User: The target is the pilus assembly protein PilZ, possibly just one domain of it, and the binder is a nanobody.

Target sequence: MNLATQQAALPKLTLLGTFGSLTNPGALIRDKHGAIHRVRLNDTIPDGIVAAIGNDSLVLASRGRAITLKLPKG

Starting nanobody: QVQLQESGGGLVQAGGSLRLSCAASGSLSGAVLLGWYRQAPGKLRELVAAILKRNRAGYADSVKGRFTISRDNAKNTVYLQMNSLKAEDTAVYYCNAELREGGKFNDYWGQGTQVTVSS

Co-folded model of the target and the binder:
Amino acid sequence: MNLATQQAALPKLTLLGTFGSLTNPGALIRDKHGAIHRVRLNDTIPDGIVAAIGNDSLVLASRGRAITLKLPKG
Amino acid sequence: QVQLQESGGGLVQAGGSLRLSCAASGSLSGAVLLGWYRQAPGKLRELVAAILKRNRAGYADSVKGRFTISRDNAKNTVYLQMNSLKAEDTAVYYCNAELREGGKFNDYWGQGTQVTVSS
């Protein structure tokens, strides 16, 4: 069970941090190509459009689907 | 208004190291994001390293493991330690600070410092 979870194959798409305020949130995100971006709501990255930014999370809209990213537990 | 001034760029051989400094004319305590961007000729400006509150740092894969961003709040200075430099790291490097000021977020940019990596 434990080693079968493929911990070595981490996806490049990663939420690195969030910042800003409730009315103007922002995030630092690594895209599927390994580039990092400073984003606000409605910004576009290769993986999709930033649809929401929470305190510890971010939602991308891609091809009619939502991708939810969470900050790593610190 | 905050002014940012980069220093520490120059010519270095591949495999070498440089440390860039970005001195701010005022306090960076309100910074929500501090970053280093770079732009090579004919290329778009790219973010390579950034540091958020609580010293959370993020790196582009192209520099991860080789570059380290840090800050010294007492000196209002941001650093980029660049090790194991490669020719593809040749670019003008720009310091950026995004500060929360009166309920708004304002970007400040330095003038840039040239880094040239030769073989």

Where do they meet?

Model: The site spans several target strands and nearby loops. It combines hydrophobic residues, including F19, L28 and I36, with the basic K12, R30, R38 and R40. Numbering is sequential along each chain, without an antibody scheme. All structures here are predicted, and the outcomes are computed from them rather than measured.

User: What happens in the first round, with the binder mutations R to I at position 56 and F to W at position 105?

Model: The variant scores far below the starting design, which remains the template, meaning the best design so far. Originally, R56 in CDR2 only grazes target L16, G17 and L71, while F105 in CDR3 rests against target G20 and N24. The variant has no reliable predicted pose, and the loss cannot be assigned to either mutation.

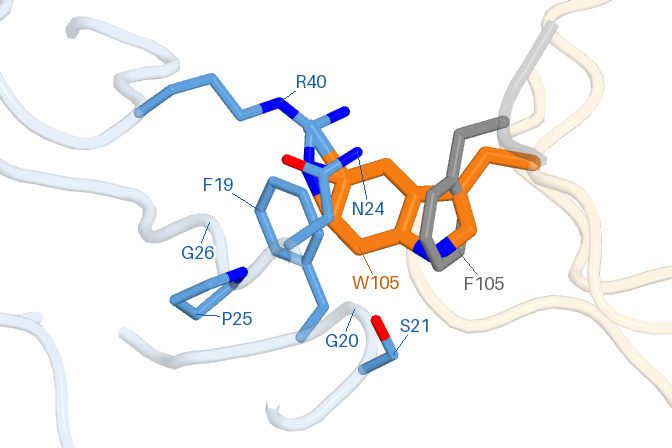
F to W at position 105 near target G20 and N24, with the old side chain gray, the new one orange and target residues blue. The close-ups each come from a single predicted structure, whose polar contacts are dashed; the text counts only contacts that most of the models share.

User: What about L to S at position 52?

Model: The predicted effect is strongly negative. This CDR2 leucine lies against target G17 and F19, and with serine the binder cannot be placed with confidence. A small polar side chain probably leaves that hydrophobic surface poorly covered.

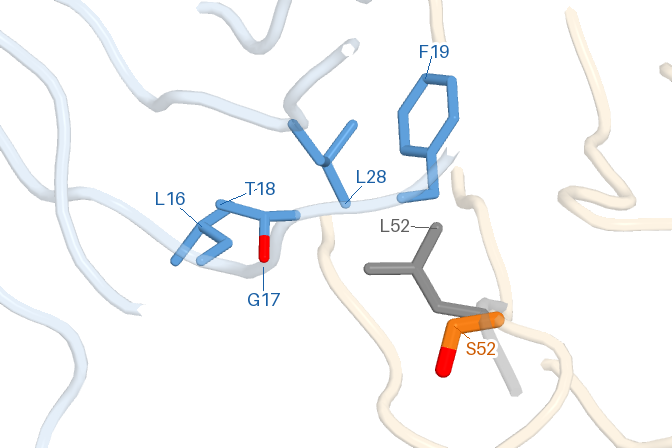
L to S at position 52 near target G17 and F19, with the variant laid onto the earlier pose.

User: And L to F at position 52?

Model: It also scores far below the template, with no dependable pose. Phenylalanine keeps the hydrophobic character but adds a rigid ring. Together with serine, this suggests that the space beside target G17 and F19 suits leucine's size and shape.

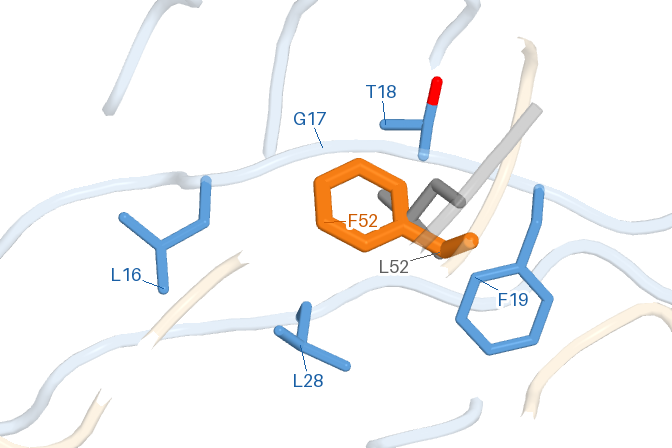
L to F at position 52 beside target G17 and F19.

User: How does R to K at position 56 fare?

Model: It scores far below the template. Lysine keeps the charge, yet the pose becomes uncertain. Arginine's faint contacts with target L16, G17 and L71 do not explain so large a loss.

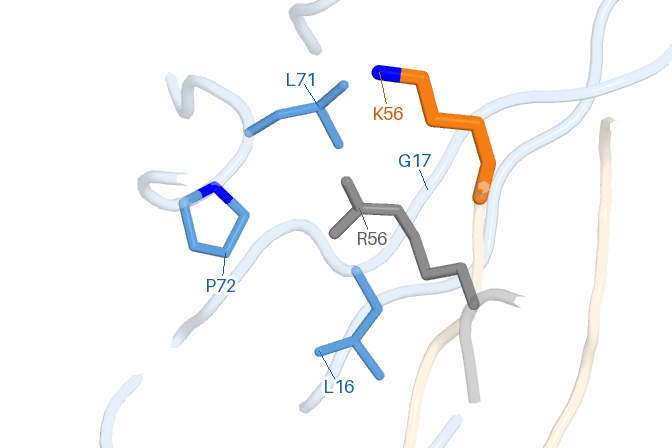
R to K at position 56 near target L16, G17 and L71.

User: What about L to Y at position 33 with G to T at position 58?

Model: The pair has a large negative predicted effect. In the template, L33 in CDR1 touches target F19 and R38, and G58 in CDR2 skims target L16, L28 and I36. Both mutations add bulk, so crowding is plausible, but there is no trustworthy pose to show it.

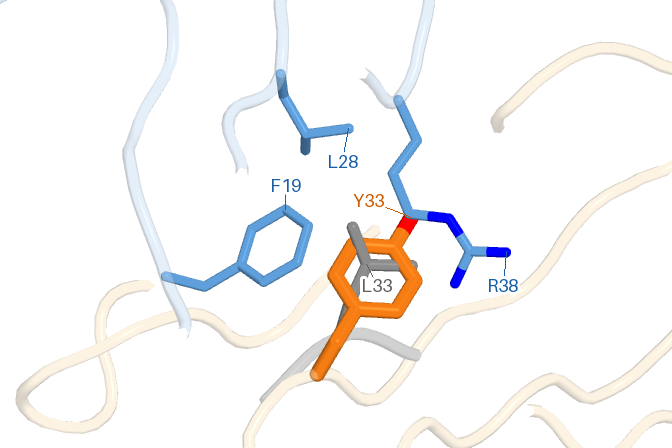
L to Y at position 33 among target F19, L28 and R38.

User: What does A to V at position 50 do?

Model: Valine scores far below alanine. The CDR2 alanine sits against target L28, and the variant has no convincing placement. There may be too little room for two extra methyl groups.

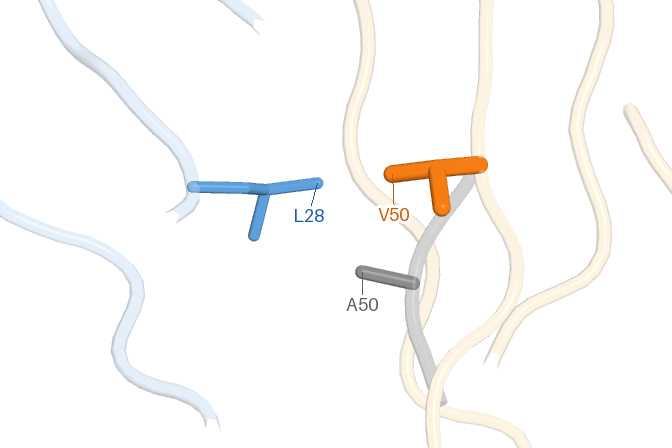
A to V at position 50 beside target L28.

User: And E to I at position 98?

Model: The predicted effect is negative and large. E98 in CDR3 forms salt bridges with target R38 and R40. Isoleucine can form neither, which probably explains why no reliable complex emerges.

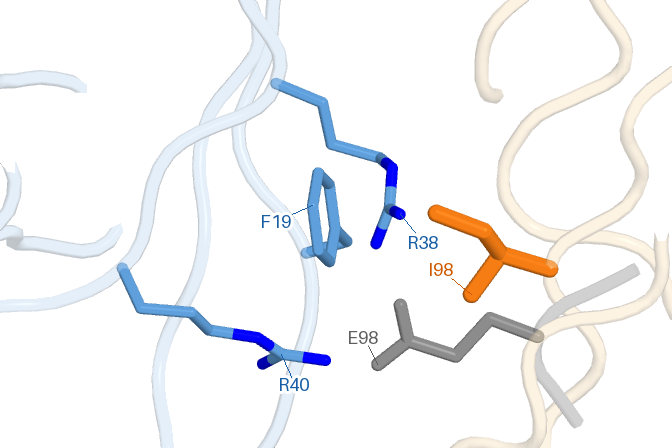
E to I at position 98 near target F19, R38 and R40.

User: What comes of S to G at position 29 with N to D at position 96?

Model: This variant scores above the template and replaces it, carrying both mutations forward. In CDR3, N96 hydrogen-bonds to target R38, whereas D96 makes a salt bridge, joining binder E98 and D107 around that arginine. Position 29 in CDR1 has no consistent target contact before or after. Adding a complementary charge with little change in shape is a plausible cause, though this round does not separate the two mutations.

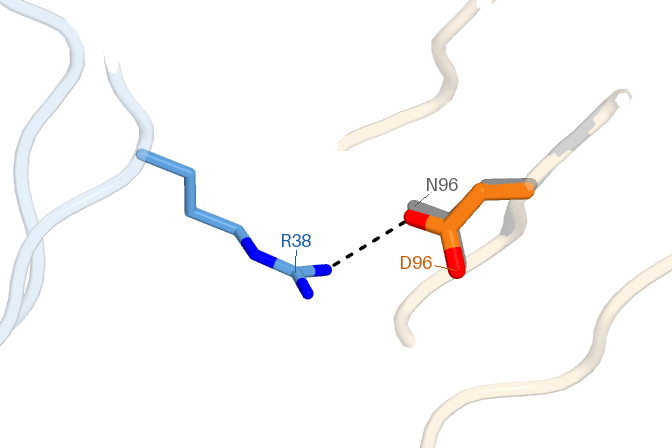
N to D at position 96 beside target R38.

User: What about F to L at position 105?

Model: It scores far below the new template. Phenylalanine lies against target G20 and N24, while leucine only brushes those residues and R40. A flat ring seems to cover this loop better than a shorter, branched side chain.

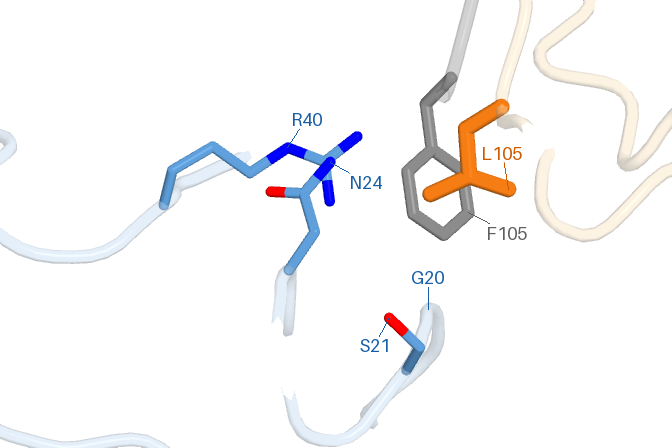
F to L at position 105 near target G20, N24 and R40.

User: And F to Y at position 105?

Model: The predicted effect is about neutral, so the template keeps F105. Tyrosine preserves the contacts with target G20 and N24 and adds a hydrogen bond to the backbone of target S21. That bond may only repay the cost of taking the hydroxyl out of water.

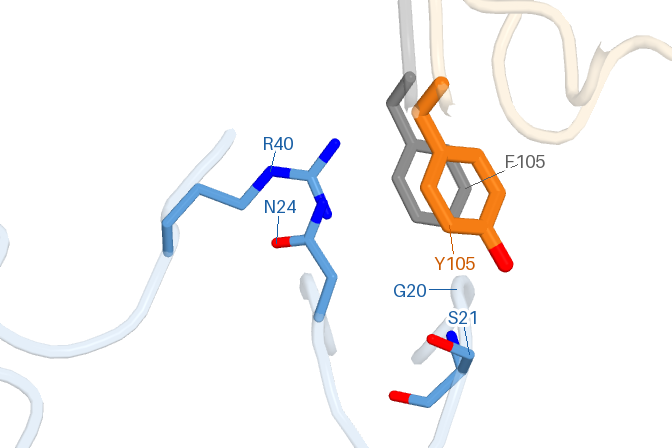
F to Y at position 105 near target G20, S21 and N24.

User: How about G to R at position 58 with R to Y at position 100?

Model: The pair scores roughly level with the template and is not kept. R58 reaches target L16 and L28 and hydrogen-bonds to the L16 backbone, while position 100 in CDR3 loses its faint contact with target S21. Elsewhere, binder L47, A50 and L52 lose contact with target H37, L28 and G17, respectively. The gains and losses may cancel.

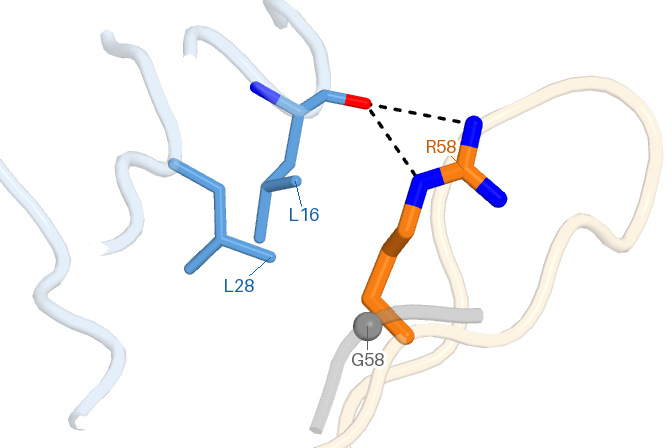
G to R at position 58 beside target L16 and L28.

User: What follows from G to V at position 58 with D to W at position 96?

Model: The predicted effect is strongly negative. V58 meets target L16, and W96 leans on target R38 without the salt bridge. Binder L47 trades target H37 for L28, and binder A60 gains target I36, but binder V32 loses target F19 and binder L33 loses target R38. Both the missing charge and the shifted packing could contribute.

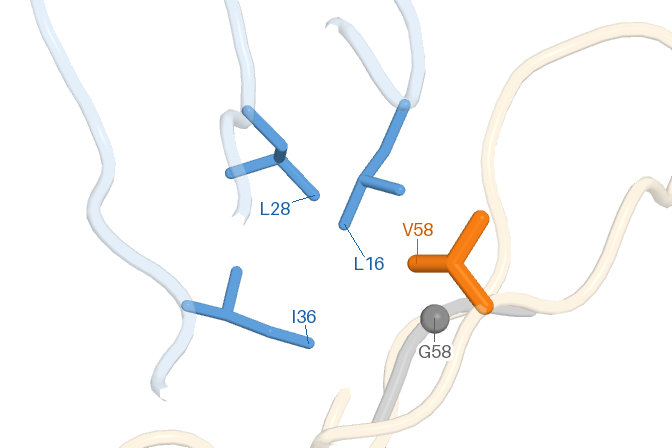
G to V at position 58 near target L16, L28 and I36.

User: And L to E at position 33 with R to T at position 100?

Model: This scores below the template. E33 still touches target F19 and R38 and adds a salt bridge to R38, while T100 loses the light contact with target S21. A carboxylate may be poorly suited beside F19 and the binder's other acids, although the mutation at position 100 could also matter.

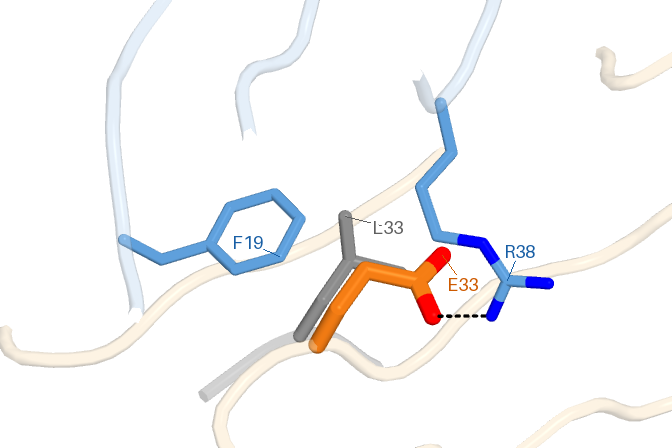
L to E at position 33 beside target F19 and R38.

User: What does L to I at position 33 do?

Model: The predicted effect is positive, and I33 enters the template. Isoleucine touches target F19 and R38 just as leucine does, so the contacts alone do not explain the gain. Its different branching may fit that surface more closely.

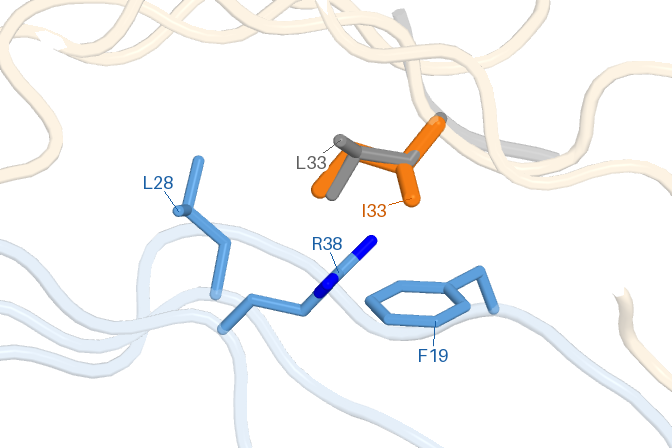
L to I at position 33 among target F19, L28 and R38.

User: What about D to Y at position 96?

Model: Tyrosine scores far below aspartate. It rests against target R38, but the salt bridge is gone. With no accompanying mutation, this round supports the inference that a compact acid suits the position better than an aromatic ring.

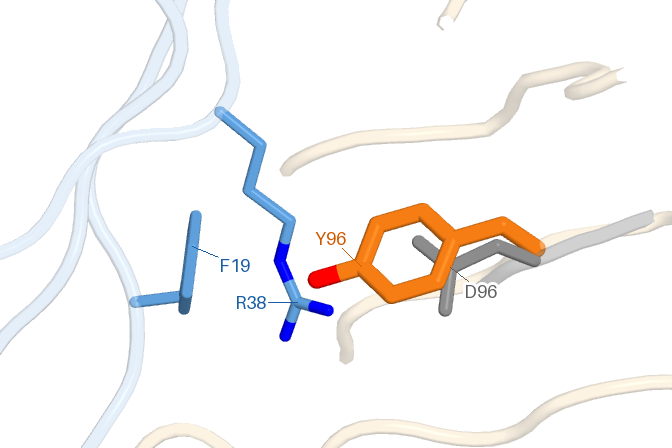
D to Y at position 96 near target F19 and R38, with the old binder laid onto the new pose.

User: How do Y to Q at position 59 and E to R at position 98 fare together?

Model: They have a large negative predicted effect. Position 59 in CDR2 keeps its backbone hydrogen bond to target R30, and binder I33 gains contact with target L28. R98 touches target R38, but replaces the salt bridges to R38 and R40 with a nearby positive charge. Repulsion is a likely cause, in line with the earlier loss on removing E98, though Q59 may contribute.

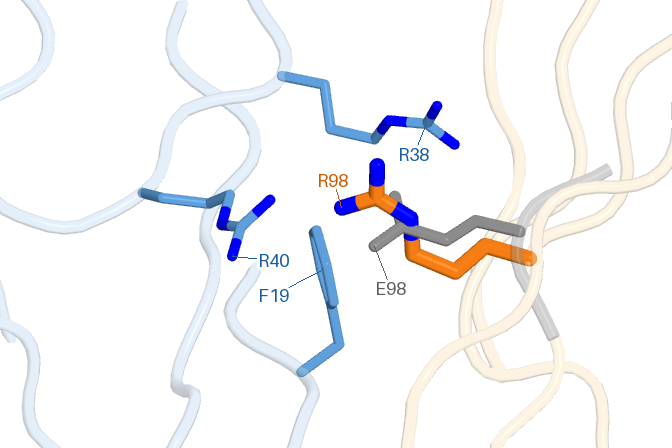
E to R at position 98 near target R38 and R40.

User: And G to I at position 58?

Model: It scores far below the template. I58 presses against target L16 and L28, binder I33 gains target L28, and binder R56 hydrogen-bonds to the target L16 backbone. However, binder L47 and A50 lose target H37 and L28, and binder Y59 loses its backbone bond to target R30. Branching next to the backbone may displace these neighbours. Threonine and valine share that shape and also appear in much poorer variants, while flexible arginine appears in a neutral one.

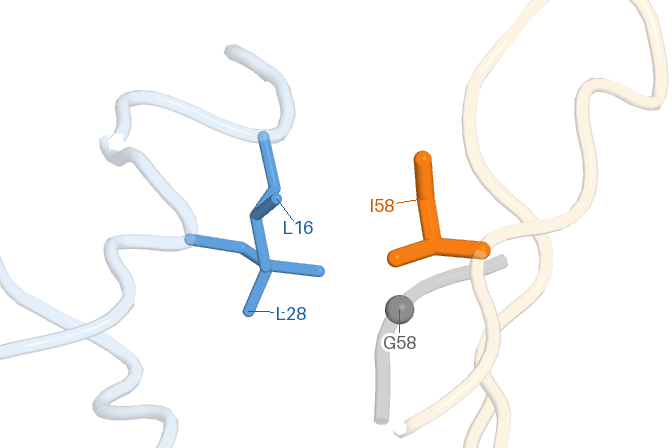
G to I at position 58 beside target L16 and L28.

User: Which design is best overall?

Model: It carries S to G at position 29, L to I at position 33 and N to D at position 96. It scores far above the start, with a confidently predicted interface.

Final nanobody: QVQLQESGGGLVQAGGSLRLSCAASGSLGGAVILGWYRQAPGKLRELVAAILKRNRAGYADSVKGRFTISRDNAKNTVYLQMNSLKAEDTAVYYCDAELREGGKFNDYWGQGTQVTVSS

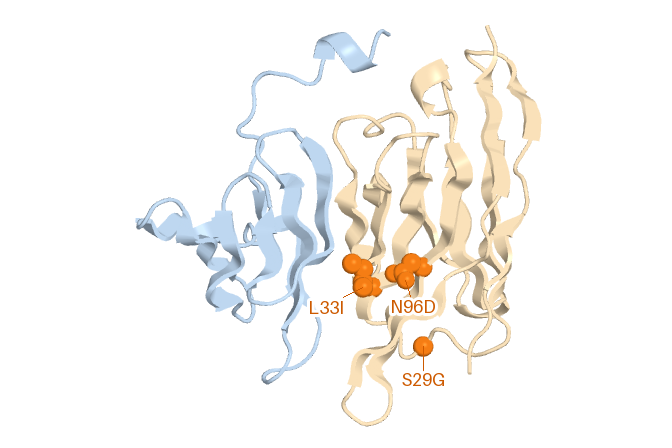
The whole final complex, with the target pale blue, the binder pale orange and side chains that differ from the start as orange spheres.

User: What does this target want from a binder?

Model: The predictions favor acids facing its basic residues. Binder D96, E98 and D107 surround target R38, with E98 also reaching R40. Framework D61 pairs with target K12 and R30, though neither D61 nor D107 is varied here.

They also favor closely fitted hydrophobic side chains: binder V32, I33 and L52 on target F19, a small A50 against target L28, and framework L47 on target I36 and H37. At binder position 105, phenylalanine or tyrosine suits the target loop at G20 and N24. Binder R56 is worth keeping despite its faint contacts.

In the binder, the predictions argue against removing or reversing the charge at 98, placing aromatics at 96, resizing 52, enlarging 50 or putting beta-branched residues at 58. A new contact is no guarantee of better predicted binding, especially when existing ones are lost.